Side-chain swaps in a nanobody against a PadR family protein

A proline at the start of a helix marks the binding site on this target, a PadR N-terminal domain-containing transcription regulator from Bacteroidota. Nothing here has been measured: all structures and outcomes are computed predictions.

Target sequence: MKNLGNLEETVLLLVMIMDEPYGYAIADEYMAQTGQQISISAIHTVLMRLEKKGLIETKMDGATESRGGRRKKVCIATPSGKAIIQSLKENRMKLWSQVQGL

Starting nanobody: EVQLVESGGGLVQAGGSLRLSCAASGFTEPPSVMDWYRQAPGKQRVVVASITRSGLPFYSNSVKGRFTISRDNAKNTVYLQMNSLKPEDTAVYYCAALQADDFGELIGYWGQGTQVTVSS

Co-folded model of the target and the binder:
């Protein structure tokens, strides 16, 4: 069975779910969705690994003028990242279809 | 002994079309994902299209609606049909395959690339 690590997969999914996924926001969303604590540095490490694998890319967010905001590195899933998630989903759904009595 | 060999690149006028092919050999099982990347002069290599083993395609916004990725499992070949080409599509195009190892680490295999040049 081909997969990412559980944390990598979860973070990649969050990048695909969120409107403006950047490090701090992803850490917050991770904790909200999973109930698990995670450091911002752990999220950044995972994002760097995903980017190295070609599964996400980053771009600078346009700064918001009205709030004096800082520019943020916004993460976007690449076609490869989407394809890997789809492949993992298909493999799991194949196994789930064989499970009985739930 | 994995090999990925691209072909079909060339010079074409804006608005024209090209079909790229990627012949894959040496895999013990079909790769989970096959990709097309491109690298424009002075820029980093980026993925523009991907396809799963089951044939489900994904595209970058820059090529969606103009490019079509497809896969022929019998020939172990991946194609990129590029329509409505623009000068900004000028790049070296690379075929890539992604396969998970026993630890879930993705291993990438790369072709040598084929040049696509779109003149205005």
């Amino acid at each position: 069975m081909k997969n990412l690590g559980n944390l990598e997969e979860t973070v990649l999914l969050l990048v695909m779910i969120m409107d403006e996924p950047y490090g701090y926001a992803i850490a917050d969303e991770y904790m909200a969705q999973t109930g698990q604590q995670i450091s911002i540095s752990a999220i950044h490490t995972v994002l760097m690994r995903l980017e190295k694998k070609g599964l996400i890319e980053t771009k600078m967010d346009g700064a918001t003028e009205s709030r004096g905001g800082r520019r943020k590195k916004v993460c976007i899933a690449t076609p490869s990242g989407k394809a890997i998630i789809q492949s993992l989903k298909e493999n799991r759904m194949k196994l789930w279809s064989q499970v009985q009595g739930l | 002994e994995v090999q990925l060999v691209e072909s079909g690149g060339g010079l074409v006028q804006a608005g024209g079309s090209l079909r790229l092919s990627c012949a894959a050999s040496g895999f013990t099982e079909p790769p989970s994902v096959m990709d097309w990347y491109r690298q424009a002069p002075g820029k980093q290599r980026v993925v523009v299209a991907s396809i799963t083993r089951s044939g489900l395609p994904f595209y970058s916004n820059s090529v969606k609606g103009r490019f079509t990725i497809s896969r022929d499992n019998a020939k172990n070949t991946v194609y990129l049909q590029m329509n409505s080409l623009k000068p900004e599509d000028t790049a070296v195009y690379y075929c890539a395959a992604l396969q998970a190892d026993d630890f879930g680490e993705l291993i990438g295999y790369w072709g040598q690339g084929t040049q696509v040049t779109v003149s205005s």

That proline is target P79, and binder V47, S50 and F58 gather around it, while binder V33 and T52 lie farther along the helix. Residues are numbered sequentially along each chain, not by an antibody scheme. Every swap is made in the binder, on the best design so far, called the current lead.

Variant 1. L98A shortens a CDR3 leucine that rests against target I84. Relative to the starting design, it makes the predicted interaction far weaker. No reliable binding pose emerges, which suggests that alanine is too small to support this nonpolar part of the interface.

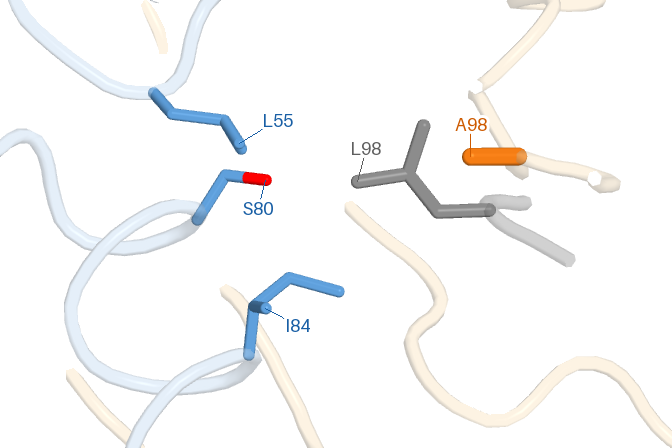
L98A is shown near target L55, S80 and I84, with the old side chain gray, the new one orange and target residues blue. In every panel, a dashed line is a polar contact in that particular model; a bond that most other predictions lack is treated as absent in the text.

Variant 2. S54H and F58K alter CDR2, where S54 hydrogen-bonds to target E90 and F58 covers target P79, K82, A83 and Q86. In simulations, this variant is predicted to bind far less favorably than the current lead. Its placement is uncertain. Trading an aromatic ring for a positive charge beside target K82 may hurt, but neither swap is tested alone.

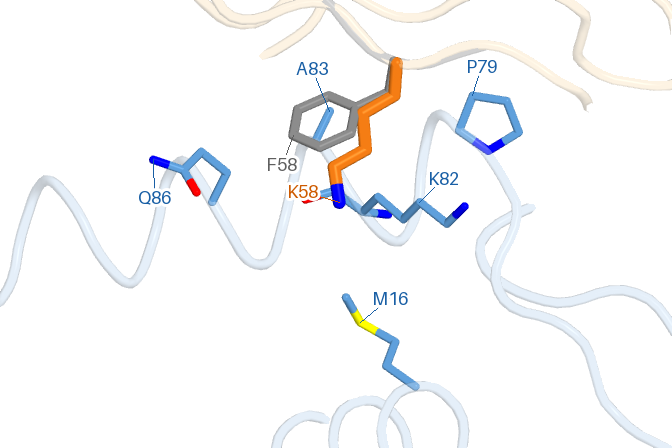
F58K is overlaid on the earlier pose, beside target P79, K82, A83 and Q86.

Variant 3. S50M replaces a CDR2 serine that touches target P79 and hydrogen-bonds to the backbone of target S80. Here the swap sharply lowers predicted binding. The complex has no dependable geometry, probably because methionine needs more room and lacks serine's hydroxyl.

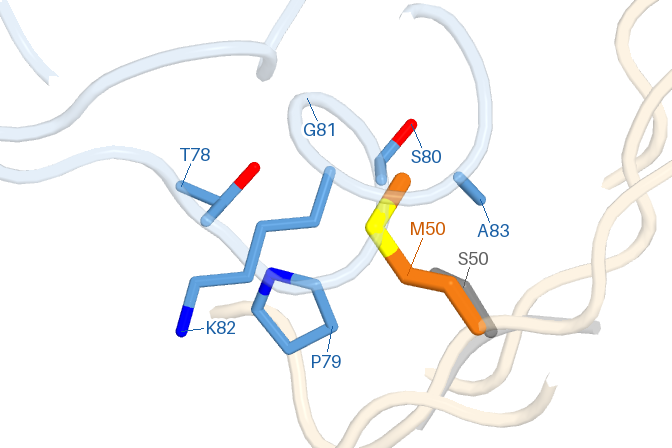
S50M is overlaid on the earlier pose, beside target T78 through A83.

Variant 4. D35G in CDR1 and S50P in CDR2 replace two hydrogen-bond partners of target S80. Predicted affinity goes down. The binder cannot be placed with confidence. Losing both polar side chains is a plausible cause, although glycine and proline could also disturb the backbone.

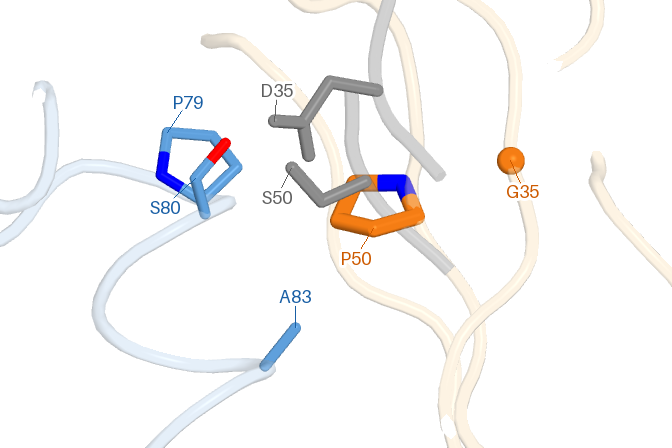
S50P and D35G appear with target P79, S80 and A83.

Variant 5. S54N, F58S and L106F change the partner of target E90, the ring over target P79, and a CDR3 leucine lying against target L4 and I84. This variant is predicted to be a much worse binder than the current lead. With no trustworthy pose, lost packing at 58 cannot be told apart from crowding at 106 or altered bonding at 54.

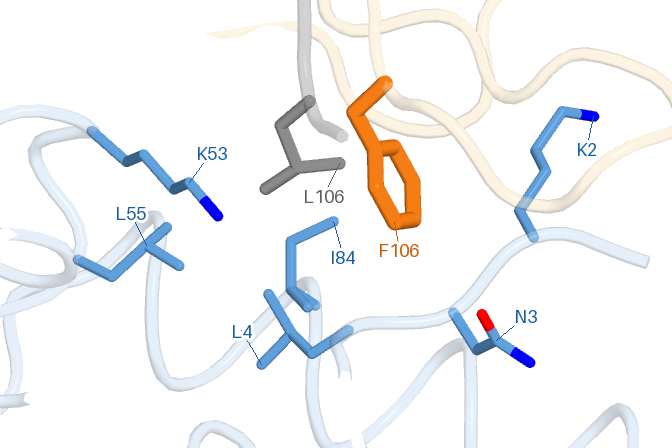
L106F is overlaid on the earlier pose, near target L4, K53, L55 and I84.

Variant 6. G104D adds an acid at a CDR3 position that grazes target N3 and L4. It makes the modelled interaction neither stronger nor weaker, and is not kept. D104 only brushes target K2 and N3, while binder L106 gains contact with target N3. The position seems peripheral enough to tolerate a charge.

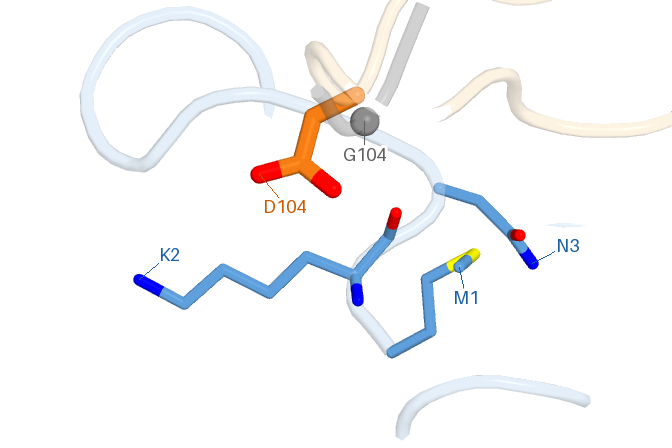
G104D appears with target M1, K2 and N3.

Variant 7. A100F enlarges a CDR3 alanine that scarcely reaches target N3. In simulations, the variant is predicted to bind more favorably, and it becomes the current lead. F100 nestles among target K2, N3, L4, I84 and L88. The ring probably buries nonpolar surface between the target's N-terminal loop and the helix, beyond alanine's reach.

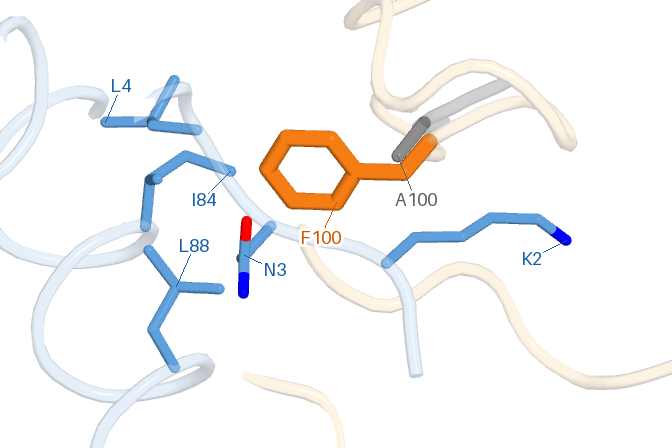
A100F appears with target K2, N3, L4, I84 and L88.

Variant 8. S50A removes the hydroxyl bonded to target S80, and L98G removes the side chain against target I84. Here the pair lowers predicted binding. A50 still touches target P79 but forms no hydrogen bond, G98 makes no lasting contact, and binder F100 leaves target K2 and N3. Either truncation could be responsible.

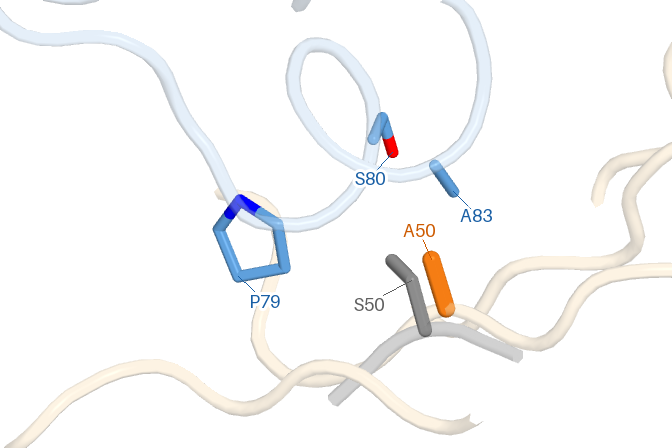
S50A appears with target P79, S80 and A83.

Variant 9. L56T changes a CDR2 residue touching target Q86, and G108Q changes a CDR3 glycine with no stable contact. Predicted affinity goes up, and both swaps join A100F in the current lead. T56 still meets target Q86, and Q108 hydrogen-bonds to the backbone of target K53, although binder L106 loses contact with target L55. The new bond may explain the gain, but it is not isolated.

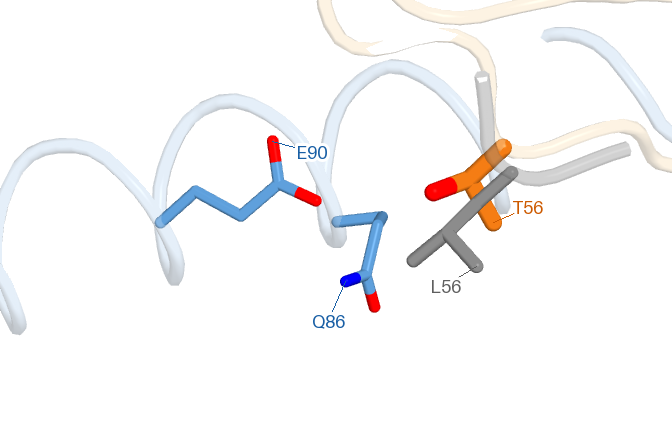
L56T appears with target Q86 and E90.

Variant 10. S50P, S54I and F58G replace the CDR2 serines bonded to target S80 and E90, along with the ring covering the helix. This variant is predicted to be a far worse binder than the current lead. No credible pose results, presumably because CDR2 gives up two hydroxyls and a broad packing surface at once.

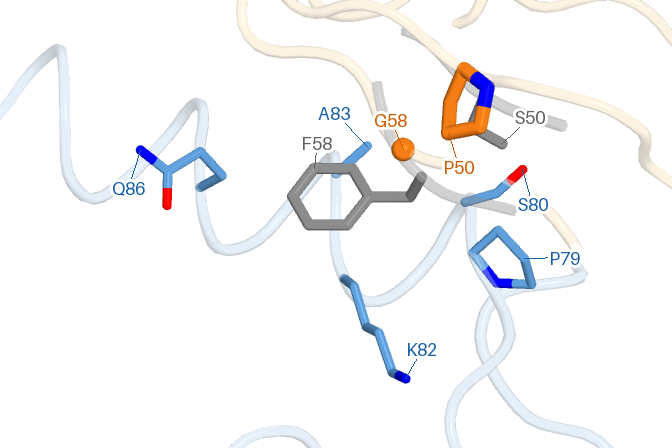
S50P and F58G appear with target P79, S80, K82, A83 and Q86.

Variant 11. S32A and G104F alter residues that skim target S87 and N3, respectively, while L106E replaces the leucine against target L4 and I84. Together they make the computed interaction far weaker. A32 remains marginal, F104 meets target G5, and E106 shifts to target K53. Binder F100 loses target L88, and binder Q108 loses its hydrogen bond. A carboxylate likely suits leucine's nonpolar niche poorly, though the other swaps may contribute.

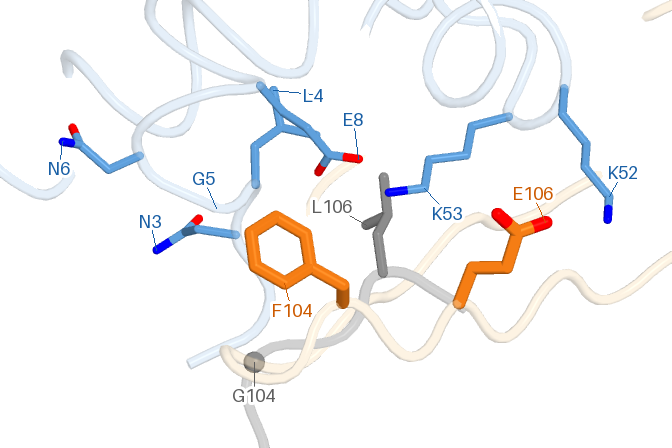
L106E and G104F appear with target N3, L4, G5 and K53.

Variant 12. L98I moves the branch point of the side chain against target I84. In simulations, the variant is predicted to bind less favorably than the current lead. I98 retains that contact, but binder F100 loses target L88 and binder L106 loses target I84. Branching nearer the backbone may displace these neighbors, so shape appears to matter as well as hydrophobicity.

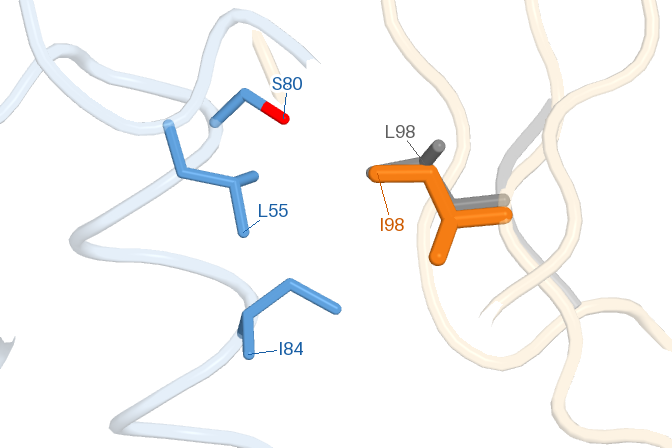
L98I appears with target L55, S80 and I84.

Variant 13. F58R, L98F and F100H change the ring over target P79, the leucine at target I84, and the ring against target K2, N3, L4 and L88. Here the swaps greatly lower predicted binding. The pose is unresolved, so contacts offer no explanation. Added polarity at 58 and 100 or bulk at 98 could each interfere.

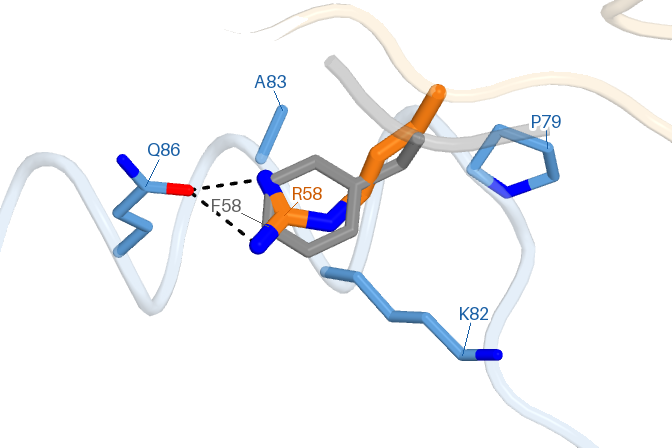
F58R appears with target P79, K82, A83 and Q86.

Variant 14. D35N, F100I and G104L alter a partner of target S80, the ring along the target's N-terminal loop, and the glycine near target N3. Predicted affinity goes down. N35 preserves its hydrogen bond and L104 only grazes the loop, but I100 holds just target L88, and binder Q108 loses its bond to target K53. Shorter reach at 100 is one plausible cause.

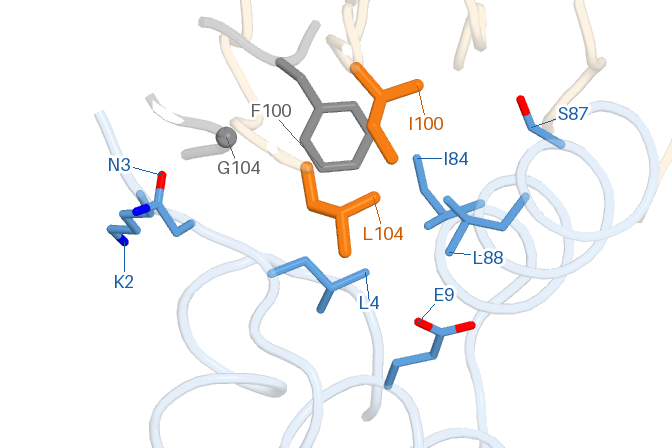
F100I and G104L appear with target K2, N3, L4, I84 and L88.

Variant 15. D35K and S50L lengthen two side chains bonded to target S80. This variant is expected to be a much worse binder than the current lead. K35 keeps its bond, whereas L50 only touches target P79. Binder T52 moves from target A83 toward S87 and E90, and binder V47 and F58 lose target S80 and P79, respectively. The added bulk seems to push CDR2 out of place.

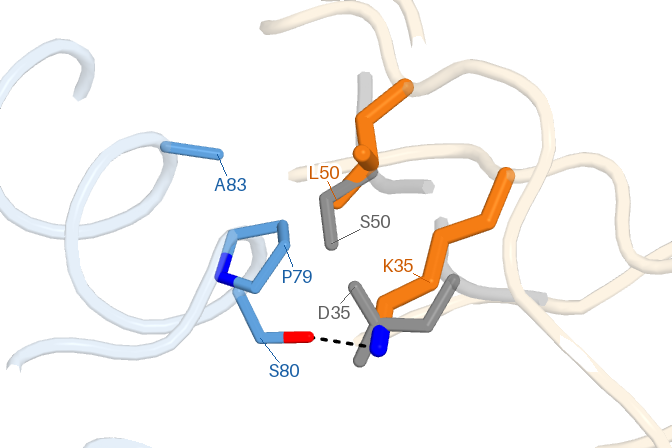
S50L and D35K appear with target P79, S80 and A83.

Variant 16. F100E replaces the residue that lies against target K2, N3, L4 and L88 and makes a backbone hydrogen bond to K2. The swap makes the predicted interaction far weaker. E100 touches only target N3, and binder L98 loses target I84. Glutamate probably cannot match the ring's coverage, and its charge is costly to bury.

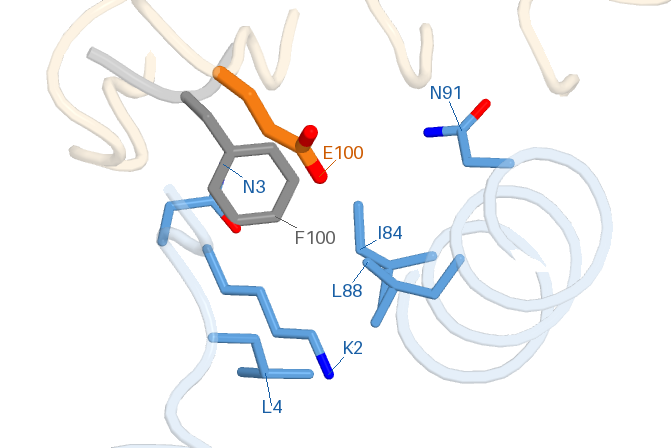
F100E appears with target K2, N3, L4, I84 and L88.

Variant 17. E29S, R53A and I107N change one residue in each CDR, none in sustained contact with the target. In simulations, the variant is predicted to bind about as favorably as the current lead, and it is not kept. The new side chains also stay clear, which likely explains the tolerance. Binder F100 loses target K2 and N3 without evident cost.

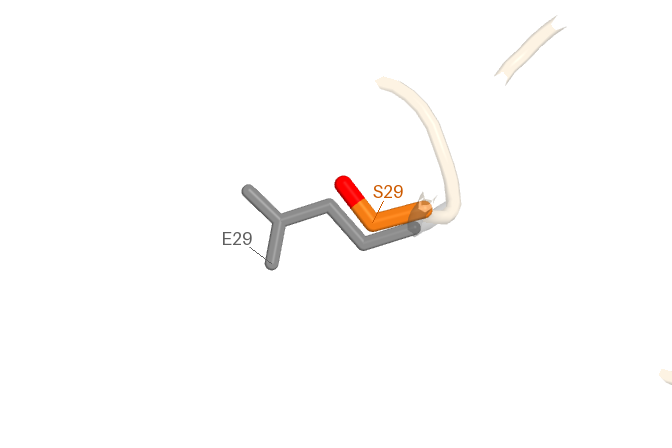
E29S is shown with no target residue close enough to draw.

Variant 18. S32P changes the CDR1 serine that skims target S87, while R53A and F103S change residues with no regular target contact. Here the swaps raise predicted binding, and all three are kept. P32 rests on target I84, which binder L98 no longer touches, and A53 and S103 remain off the interface. Binder E105 gains a salt bridge to target R49. Proline may add packing and stiffen CDR1, but no single swap can be credited.

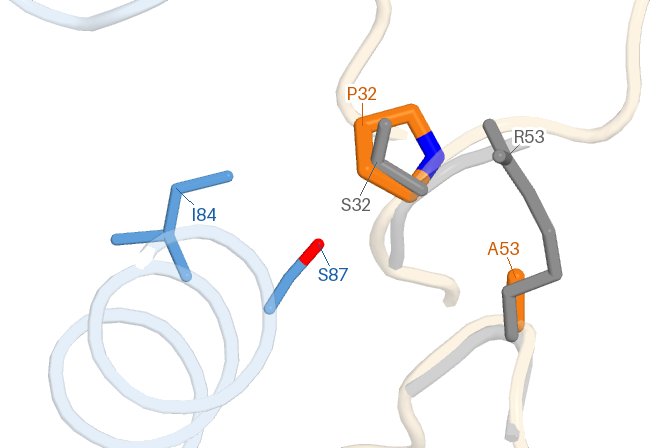
S32P and R53A appear with target I84 and S87.

Variant 18 is the best design overall, with far better predicted binding than the start. It carries S32P, R53A, L56T, A100F, F103S and G108Q.

Final nanobody: EVQLVESGGGLVQAGGSLRLSCAASGFTEPPPVMDWYRQAPGKQRVVVASITASGTPFYSNSVKGRFTISRDNAKNTVYLQMNSLKPEDTAVYYCAALQFDDSGELIQYWGQGTQVTVSS

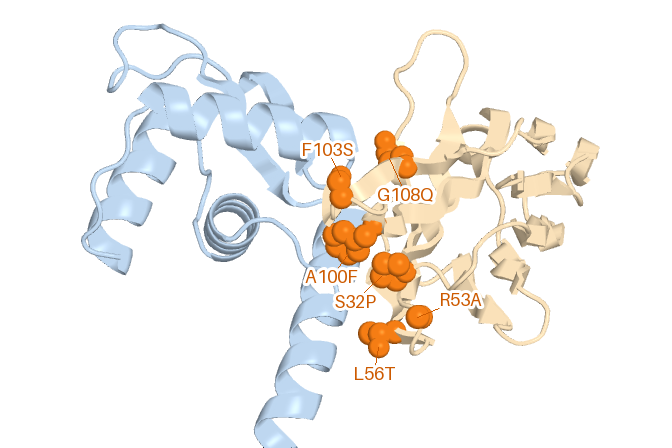
The final complex shows the target in pale blue and the binder in pale orange, with side chains that differ from the start as orange spheres.

The predictions favor a binder that fits closely over the start of the target helix. Short polar side chains at binder 35 and 50 hydrogen-bond to target S80, and an aromatic ring at 58 covers target P79, K82, A83 and Q86. Of these positions, only 50 is tested alone.

Around target I84 and the N-terminal loop, the predictions favor nonpolar binder residues: most clearly phenylalanine at 100 and leucine at 98, with less direct support for L106 and P32. Polar contacts complete the modelled interface, pairing binder S54 with target E90, binder E105 with target R49 and K53, and binder Q108 with the backbone of target K53.

The predictions disfavor bulk at binder 50, a shortened or beta-branched side chain at 98, and an acid at 100. Variants that replace F58 or L106 also fare poorly, though always alongside other swaps. Binder positions 29, 53 and 107, which stay off the target, appear more forgiving.